The target is KDB25_09205, a UPF0102 family protein from Leucobacter.

Target sequence: MNAPDFEARPAPRRTHNQTLGARGETLAAEYLAGRGFVLLERNWRSRREGELDIVARDGAAIVAVEVKARSGTGTGHPLEAITWRKAHRLRGLLLSWMRAHGEQAEQLRVDAIGIVLRAGAAPEITHLRGIA

The site centres on an exposed strand near the target's C-terminus, flanked by a helix on one side and a long loop on the other. The binder is a 72-residue miniprotein.

Starting binder: MPTPEDRRQIRLVRAWLRLLRRFGRPLRITSRPVRLGGFPYSLFESANGSEVFVPRSEAEAARRVVREFLAR

The two are predicted to dock like this:
Amino acid sequence: MNAPDFEARPAPRRTHNQTLGARGETLAAEYLAGRGFVLLERNWRSRREGELDIVARDGAAIVAVEVKARSGTGTGHPLEAITWRKAHRLRGLLLSWMRAHGEQAEQLRVDAIGIVLRAGAAPEITHLRGIA
Amino acid sequence: MPTPEDRRQIRLVRAWLRLLRRFGRPLRITSRPVRLGGFPYSLFESANGSEVFVPRSEAEAARRVVREFLAR
């Protein structure tokens, strides 16, 4: 007969050990808010169609924002791999998001934000507006 | 002699310009000093509102990269 002693004990919160991607998304959200975007969604998944990192309103537009974060020791631009194919796929996901939430907008847009995180130094931030 | 950091900033700005060209965004670039998150940057901005934040100490090198890129 087993005596369970710790199986239901909750783990402590680990806010100090956020992943590089999560830290990058937080910075991107803060950047966007500072530029007047109204954040509507984060990390939305559409069954098997994929994930939207951020959905935000920018004036008359609803915008899907792809976020790429990299450490300062990496090479290449964090957005180097973004292609037309990826941008169009994100636009399709944004349409799915709008349908699921009953949202409408005069314009749809896809943006990308690149974040380079560096120990002891200011982060580097890149914003590509309207890649789709 | 440029440091590894200086070379990295130059590469990041050049990549940003290539990405603007890849996605057909305007290559009219301006720059101005700003602060973001308490840090001093030079903000480089395209006419369509695309942005890159370069540490203020690297701004002159970044401006040179922009000029050279636009001159082809």

Binder Glu51 and Phe53, in strand 3, pair backbone to backbone with target His127 and Ile125, while the binder's first helix lies across the target's strand and loop. Structures and outcomes alike are computed predictions, not measurements. Each round edits the template, meaning the best binder so far.

## Round 1

Q: How is Arg8Trp/Leu19Tyr/Val52Tyr expected to bind relative to the template?

A: Likely more weakly, so the template stays. In helix 1, Trp8 spreads over target Val116, Arg118 and Glu124, and Tyr19 trades leucine's packing against target His77 and Leu79 for contact with Ile82. Tyr52, in strand 3, hydrogen-bonds to target Glu124, while binder Glu5 loses its salt bridge to target Arg118. The added bulk may disturb the existing fit, though no single edit can be blamed.

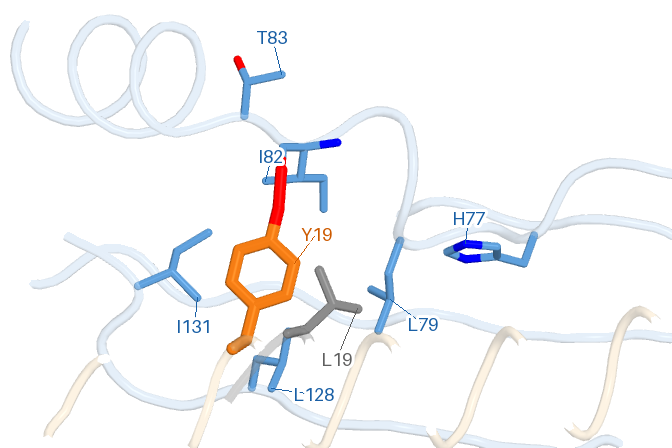
Leu19Tyr, with the old side chain gray, the new one orange, and target residues including His77, Leu79 and Ile82 blue. The close-ups each come from a single predicted structure, whose polar contacts are dashed; the description keeps to bonds found in a majority of the models.

## Round 2

Q: Does Phe23Arg/Phe53Leu raise, lower or preserve predicted binding?

A: It lowers it sharply and is dropped. Phe23, in helix 1, nestles among target Ile82, Thr83, Trp84 and Ile131; arginine keeps only Ile131, and binder Leu19 and Leu20 lose contacts too. Leu53 retains phenylalanine's partners, so a charge in that largely hydrophobic patch is the likelier cause.

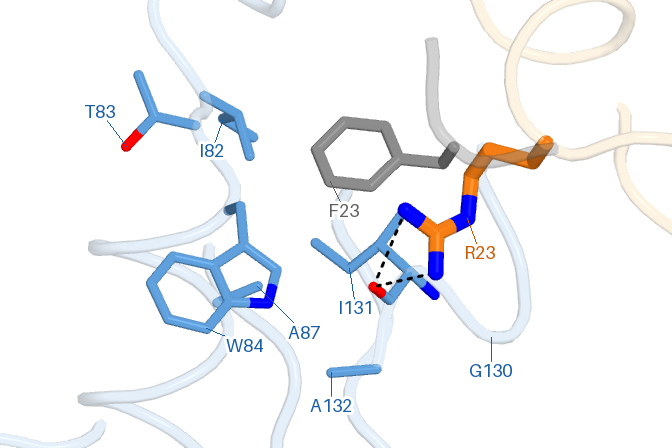
Phe23Arg beside target Ile82, Trp84 and Ile131.

## Round 3

Q: Does Leu36Phe/Phe39Tyr reduce the binder's modelled hold?

A: No, the modelled hold becomes firmer, and this becomes the template. Leu36, in strand 1, only grazes target Ile125, whereas phenylalanine packs against it and the target helix at Leu27, Glu30 and Tyr31. Tyr39, in strand 2, extends contact from target Ala122 to Ala121 and Pro123. Both plausibly bury more surface.

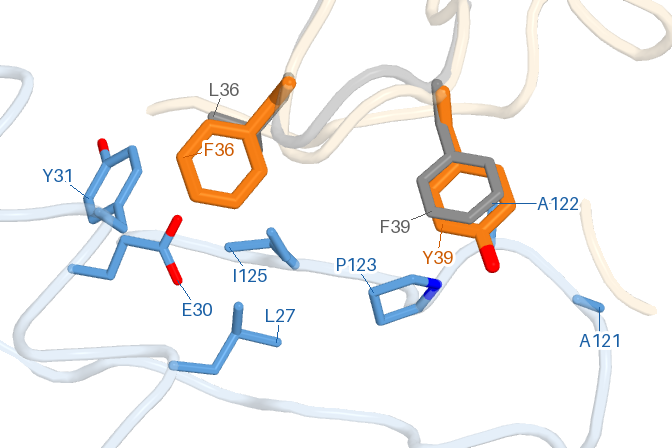
Leu36Phe/Phe39Tyr with target Leu27, Tyr31, Ala122 and Ile125.

## Round 4

Q: What is the expected binding outcome of Arg25Asp/Phe53Leu/Arg72Glu?

A: Likely improved, and all three edits carry forward. The contacts do not explain why. Loop residue 25 loses its hydrogen bond to the backbone of target Gly130, Leu53 keeps the same partners, and residue 72 has no lasting target contact in either form. The binder's more negative charge might contribute.

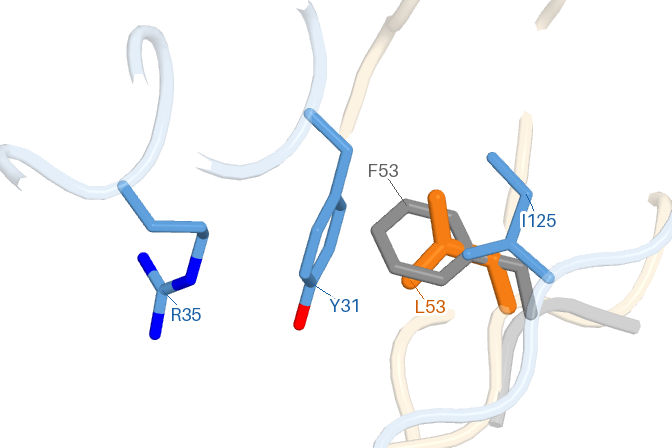
Phe53Leu beside target Tyr31, Arg35 and Ile125.

## Round 5

Q: Is Trp16Phe/Asp25Leu predicted to raise, lower or preserve binding?

A: It is predicted to raise it, and the template takes both edits. Trp16, in helix 1, rests on target Thr126; phenylalanine also reaches Leu128. Leu25 brushes target Arg129 to Ile131, where aspartate makes no steady contact, and binder Arg22 gains a salt bridge to target Glu80. Better nonpolar packing is a plausible reason, with the credit unresolved.

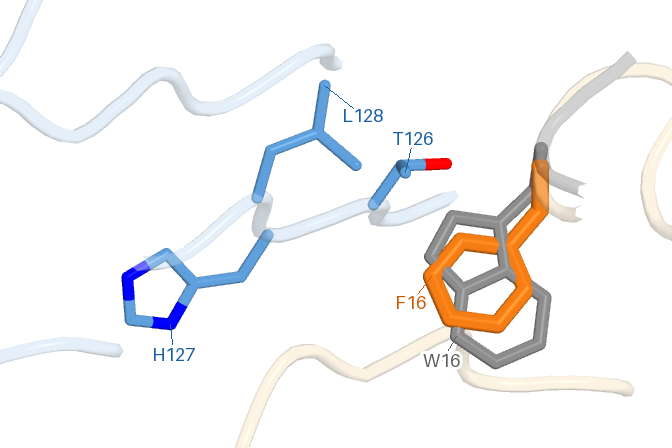
Trp16Phe over target Thr126, His127 and Leu128.

## Round 6

Q: Does Leu25His/Glu51Val loosen the predicted hold?

A: No, the predicted hold is about the same, and the template stays. His25 hydrogen-bonds to the backbone of target Gly130. Val51 gives up glutamate's bonds to target Tyr31 and Arg35 but keeps the strand pairing. Binder Glu45 forms a salt bridge to target Arg35 instead, which may compensate.

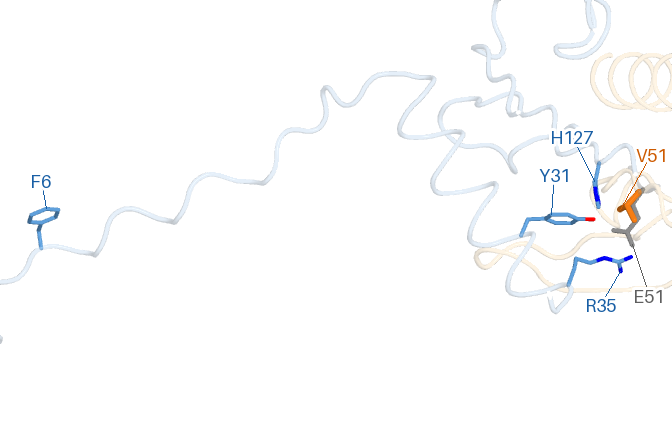
Glu51Val near target Tyr31, Arg35 and His127.

## Round 7

Q: How should Phe16Leu/Arg35Ile compare with the template in expected binding?

A: Likely much weaker, so neither edit is kept. Leu16 only skims target Thr126 and Leu128, which the ring covers. In binder strand 1, Ile35 loses arginine's faint contact with target Phe6 and Glu7. Salt bridges to target Arg118 and Glu80 also vanish. Leucine may be too small to seat helix 1, but its effect is not isolated.

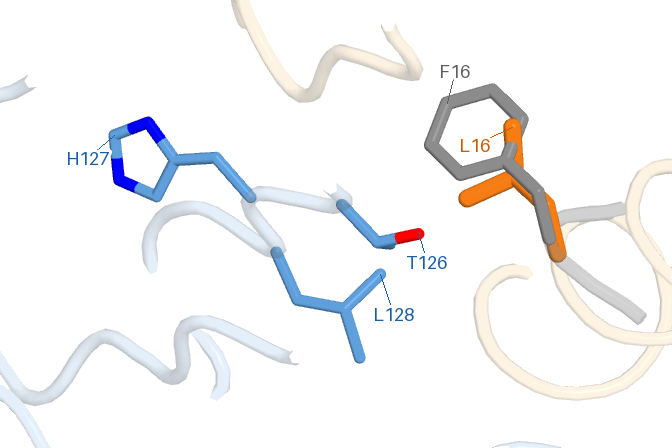
Phe16Leu over target Thr126, His127 and Leu128.

## Round 8

Q: Does Arg8Thr/Tyr39Trp raise, lower or preserve computed binding?

A: It lowers computed binding and is set aside. Arg8 forms a salt bridge with target Glu124 and a hydrogen bond to the backbone of Gly72; the shorter threonine makes neither. Trp39 shifts from target Pro123 toward Gly120. Either change could account for the drop.

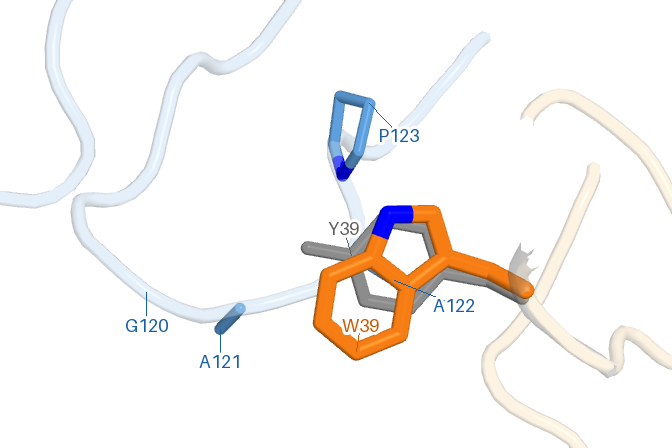
Tyr39Trp along target Gly120 to Pro123.

## Round 9

Q: Does Arg22His/Phe36Ile/Tyr39Val reduce the modelled grip?

A: Yes, the modelled grip is greatly reduced, and the template stands. In helix 1, His22 leans on target Trp84 but loses arginine's bonds to Glu80 and Ile82. Ile36 leaves the target helix and Ile125, keeping only Phe6, and Val39 scarcely reaches target Ala122. Shorter side chains appear to strip several anchors at once.

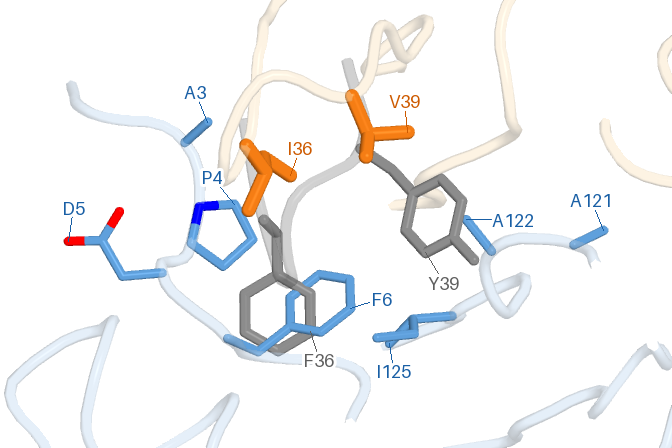
Phe36Ile/Tyr39Val with target Phe6, Ala122 and Ile125.

## Round 10

Q: What binding is expected from Leu25Phe/Arg35Tyr relative to the template?

A: Likely comparable, so the template is unchanged. Phe25 packs against target Arg129, Gly130 and Ile131, which leucine only brushes, while binder Tyr35 finds no stable partner. Extra packing at this rim seems to add little.

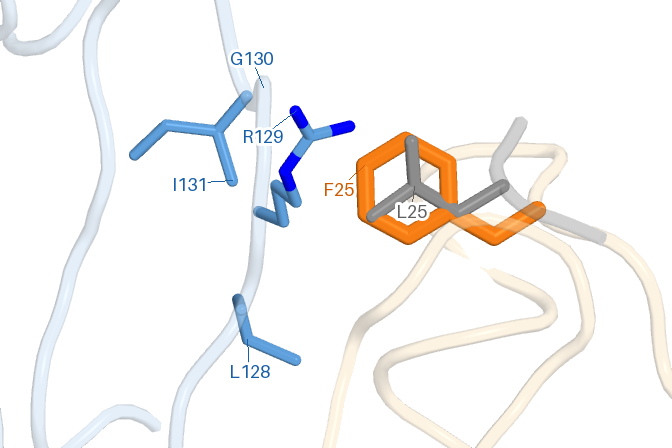
Leu25Phe beside target Leu128 to Ile131.

## Round 11

Q: Does Leu12Arg/Val65Ala raise, lower or preserve predicted affinity?

A: It roughly preserves predicted affinity and is not adopted. Leu12, in helix 1, lies against target Glu124; arginine adds a salt bridge there and a hydrogen bond to the backbone of Ile125. Contacts lost by binder Arg8, Arg22 and Phe23 may offset these. Residue 65, in helix 2, is off the interface.

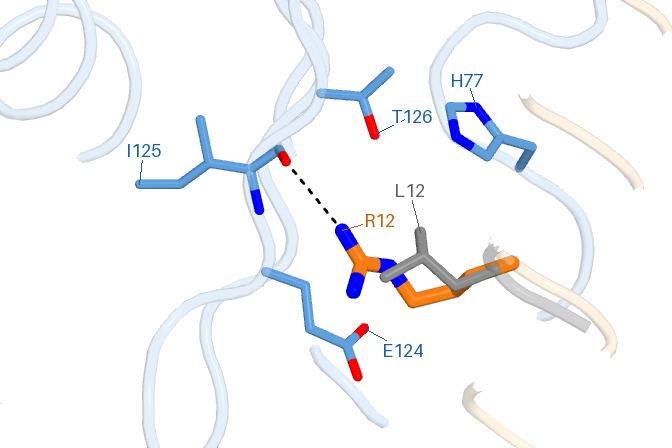
Leu12Arg near target His77, Glu124 and Ile125.

## Round 12

Q: Does Leu25Gln/Gly38Trp weaken the computed hold?

A: Yes, the computed hold falls steeply, and both edits are discarded. In the template, loop residue Gly38 sits lightly against target Arg9 and Pro10, and Leu25 near target Gly130. The variant cannot be placed reliably, so its contacts are unknown. Tryptophan might crowd the target or strain a turn that needs glycine.

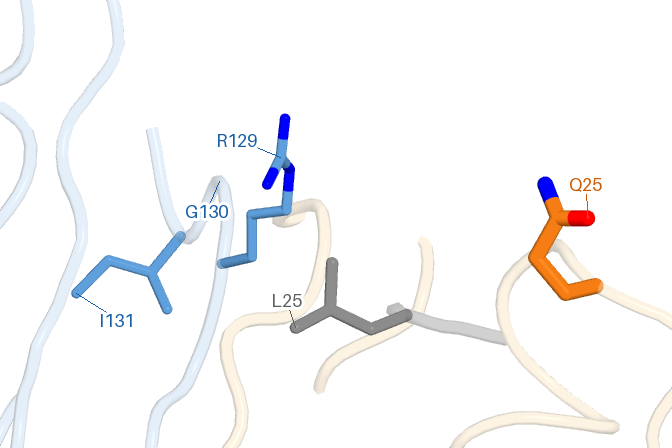
Leu25Gln near target Arg129 to Ile131, with the variant laid onto the template's pose.

## Round 13

Q: How is Leu12Thr/Arg35His expected to bind compared with the template?

A: Likely more weakly, so the template remains. Thr12 still touches target Glu124 and adds a hydrogen bond to it, while His35 loses arginine's light touch on target Phe6 and Glu7. These small contact changes do not clearly explain the decline.

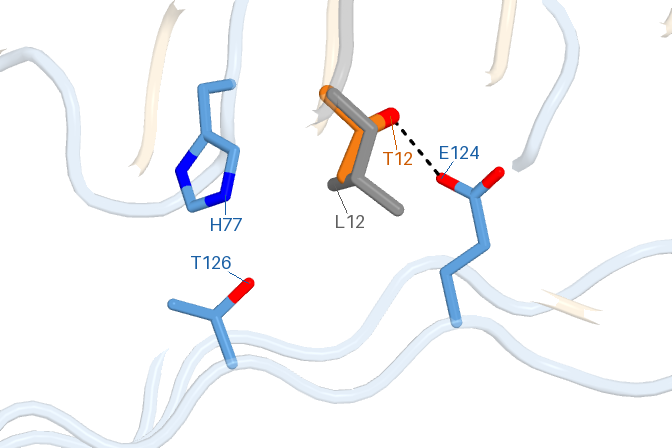
Leu12Thr near target His77, Glu124 and Thr126.

## Round 14

Q: Does Leu25Arg/Leu53Phe raise, lower or preserve modelled binding?

A: It leaves modelled binding about level, and the template keeps its leucines. Both edits restore starting residues. Arg25, like leucine, only grazes target Arg129 and Gly130. Phe53 adds contact with target Tyr31 and keeps the pairing with Ile125, suggesting that a ring is optional here.

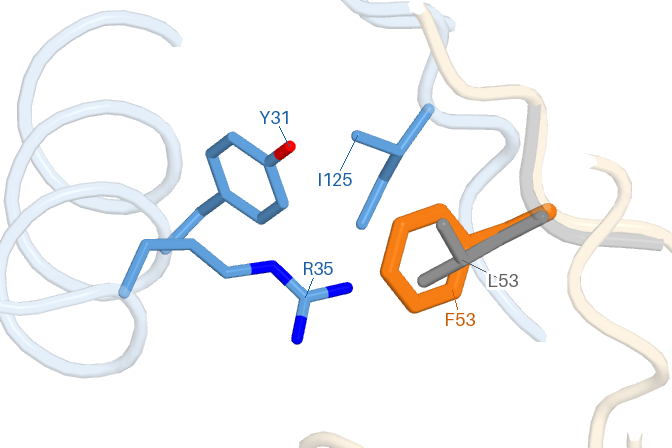
Leu53Phe beside target Tyr31, Arg35 and Ile125.

## Round 15

Q: Does Phe23Tyr/Leu53Asp reduce the predicted hold?

A: No, the predicted hold is essentially unaffected, and the template stays. Tyr23 keeps ring contact with target Trp84, Leu128 and Ile131, exchanging packing at Ile82 and Thr83 for a hydrogen bond to the Ile82 backbone. Asp53 hydrogen-bonds to target Tyr31 and maintains the strand pairing. Retaining both ring and pairing probably explains the tolerance.

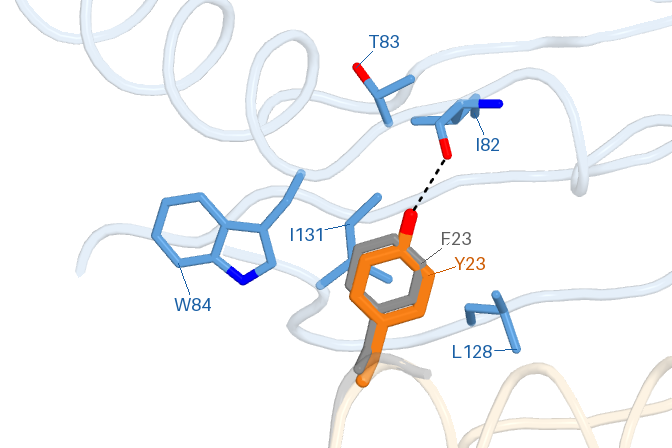
Phe23Tyr among target Ile82, Trp84, Leu128 and Ile131.

## Round 16

Q: What is the expected effect of Leu12Ala/Gly37Pro/Leu53Met on binding?

A: Likely impaired, so none is kept. Ala12 still meets target Glu124, and Met53 keeps the pairing while reaching target Tyr31. Pro37 loses glycine's slight contact with target Pro10, and binder Arg8 loses its bonds to target Gly72 and Glu124. A stiffer loop or less bulk in helix 1 could be responsible.

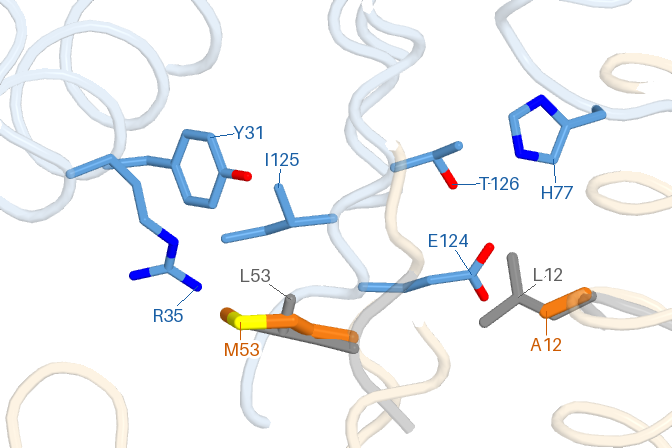
Leu53Met/Leu12Ala with target Tyr31, His77, Glu124 and Ile125.

## The design and its interface

The best design comes from round 5 and is predicted to bind far better than the start. Its net edits are Trp16Phe/Arg25Leu/Leu36Phe/Phe39Tyr/Phe53Leu/Arg72Glu.

Final binder: MPTPEDRRQIRLVRAFLRLLRRFGLPLRITSRPVRFGGYPYSLFESANGSEVLVPRSEAEAARRVVREFLAE

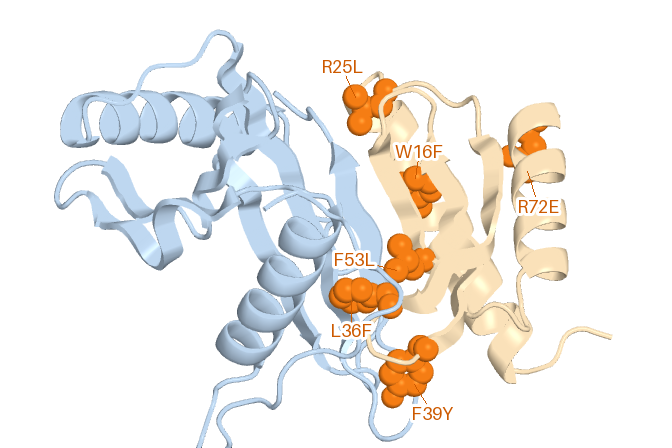
The final complex, with the target pale blue, the binder pale orange, and side chains that differ from the start as orange spheres.

The predictions favor backbone pairing of binder positions 51 and 53 with target His127 and Ile125, with considerable freedom in those side chains, and aromatic packing on both flanks. On one side, that means Phe16 over target Thr126 and Leu128, and phenylalanine or tyrosine at 23 against target Trp84 and Ile131. On the other, it means Phe36 against the target helix and Tyr39 along target Ala121 to Pro123. Arginines at binder positions 8 and 22 suit target Glu124 and Glu80, while position 25 accepts varied side chains.

Because the edits come in groups, each single-position lesson is an inference. With that caution, the predictions disfavor arginine at 23, smaller aliphatic residues in place of the rings at 16, 36 and 39, shorter replacements for arginines 8 and 22, small side chains at 12, and rigid or bulky substitutes for glycines 37 and 38.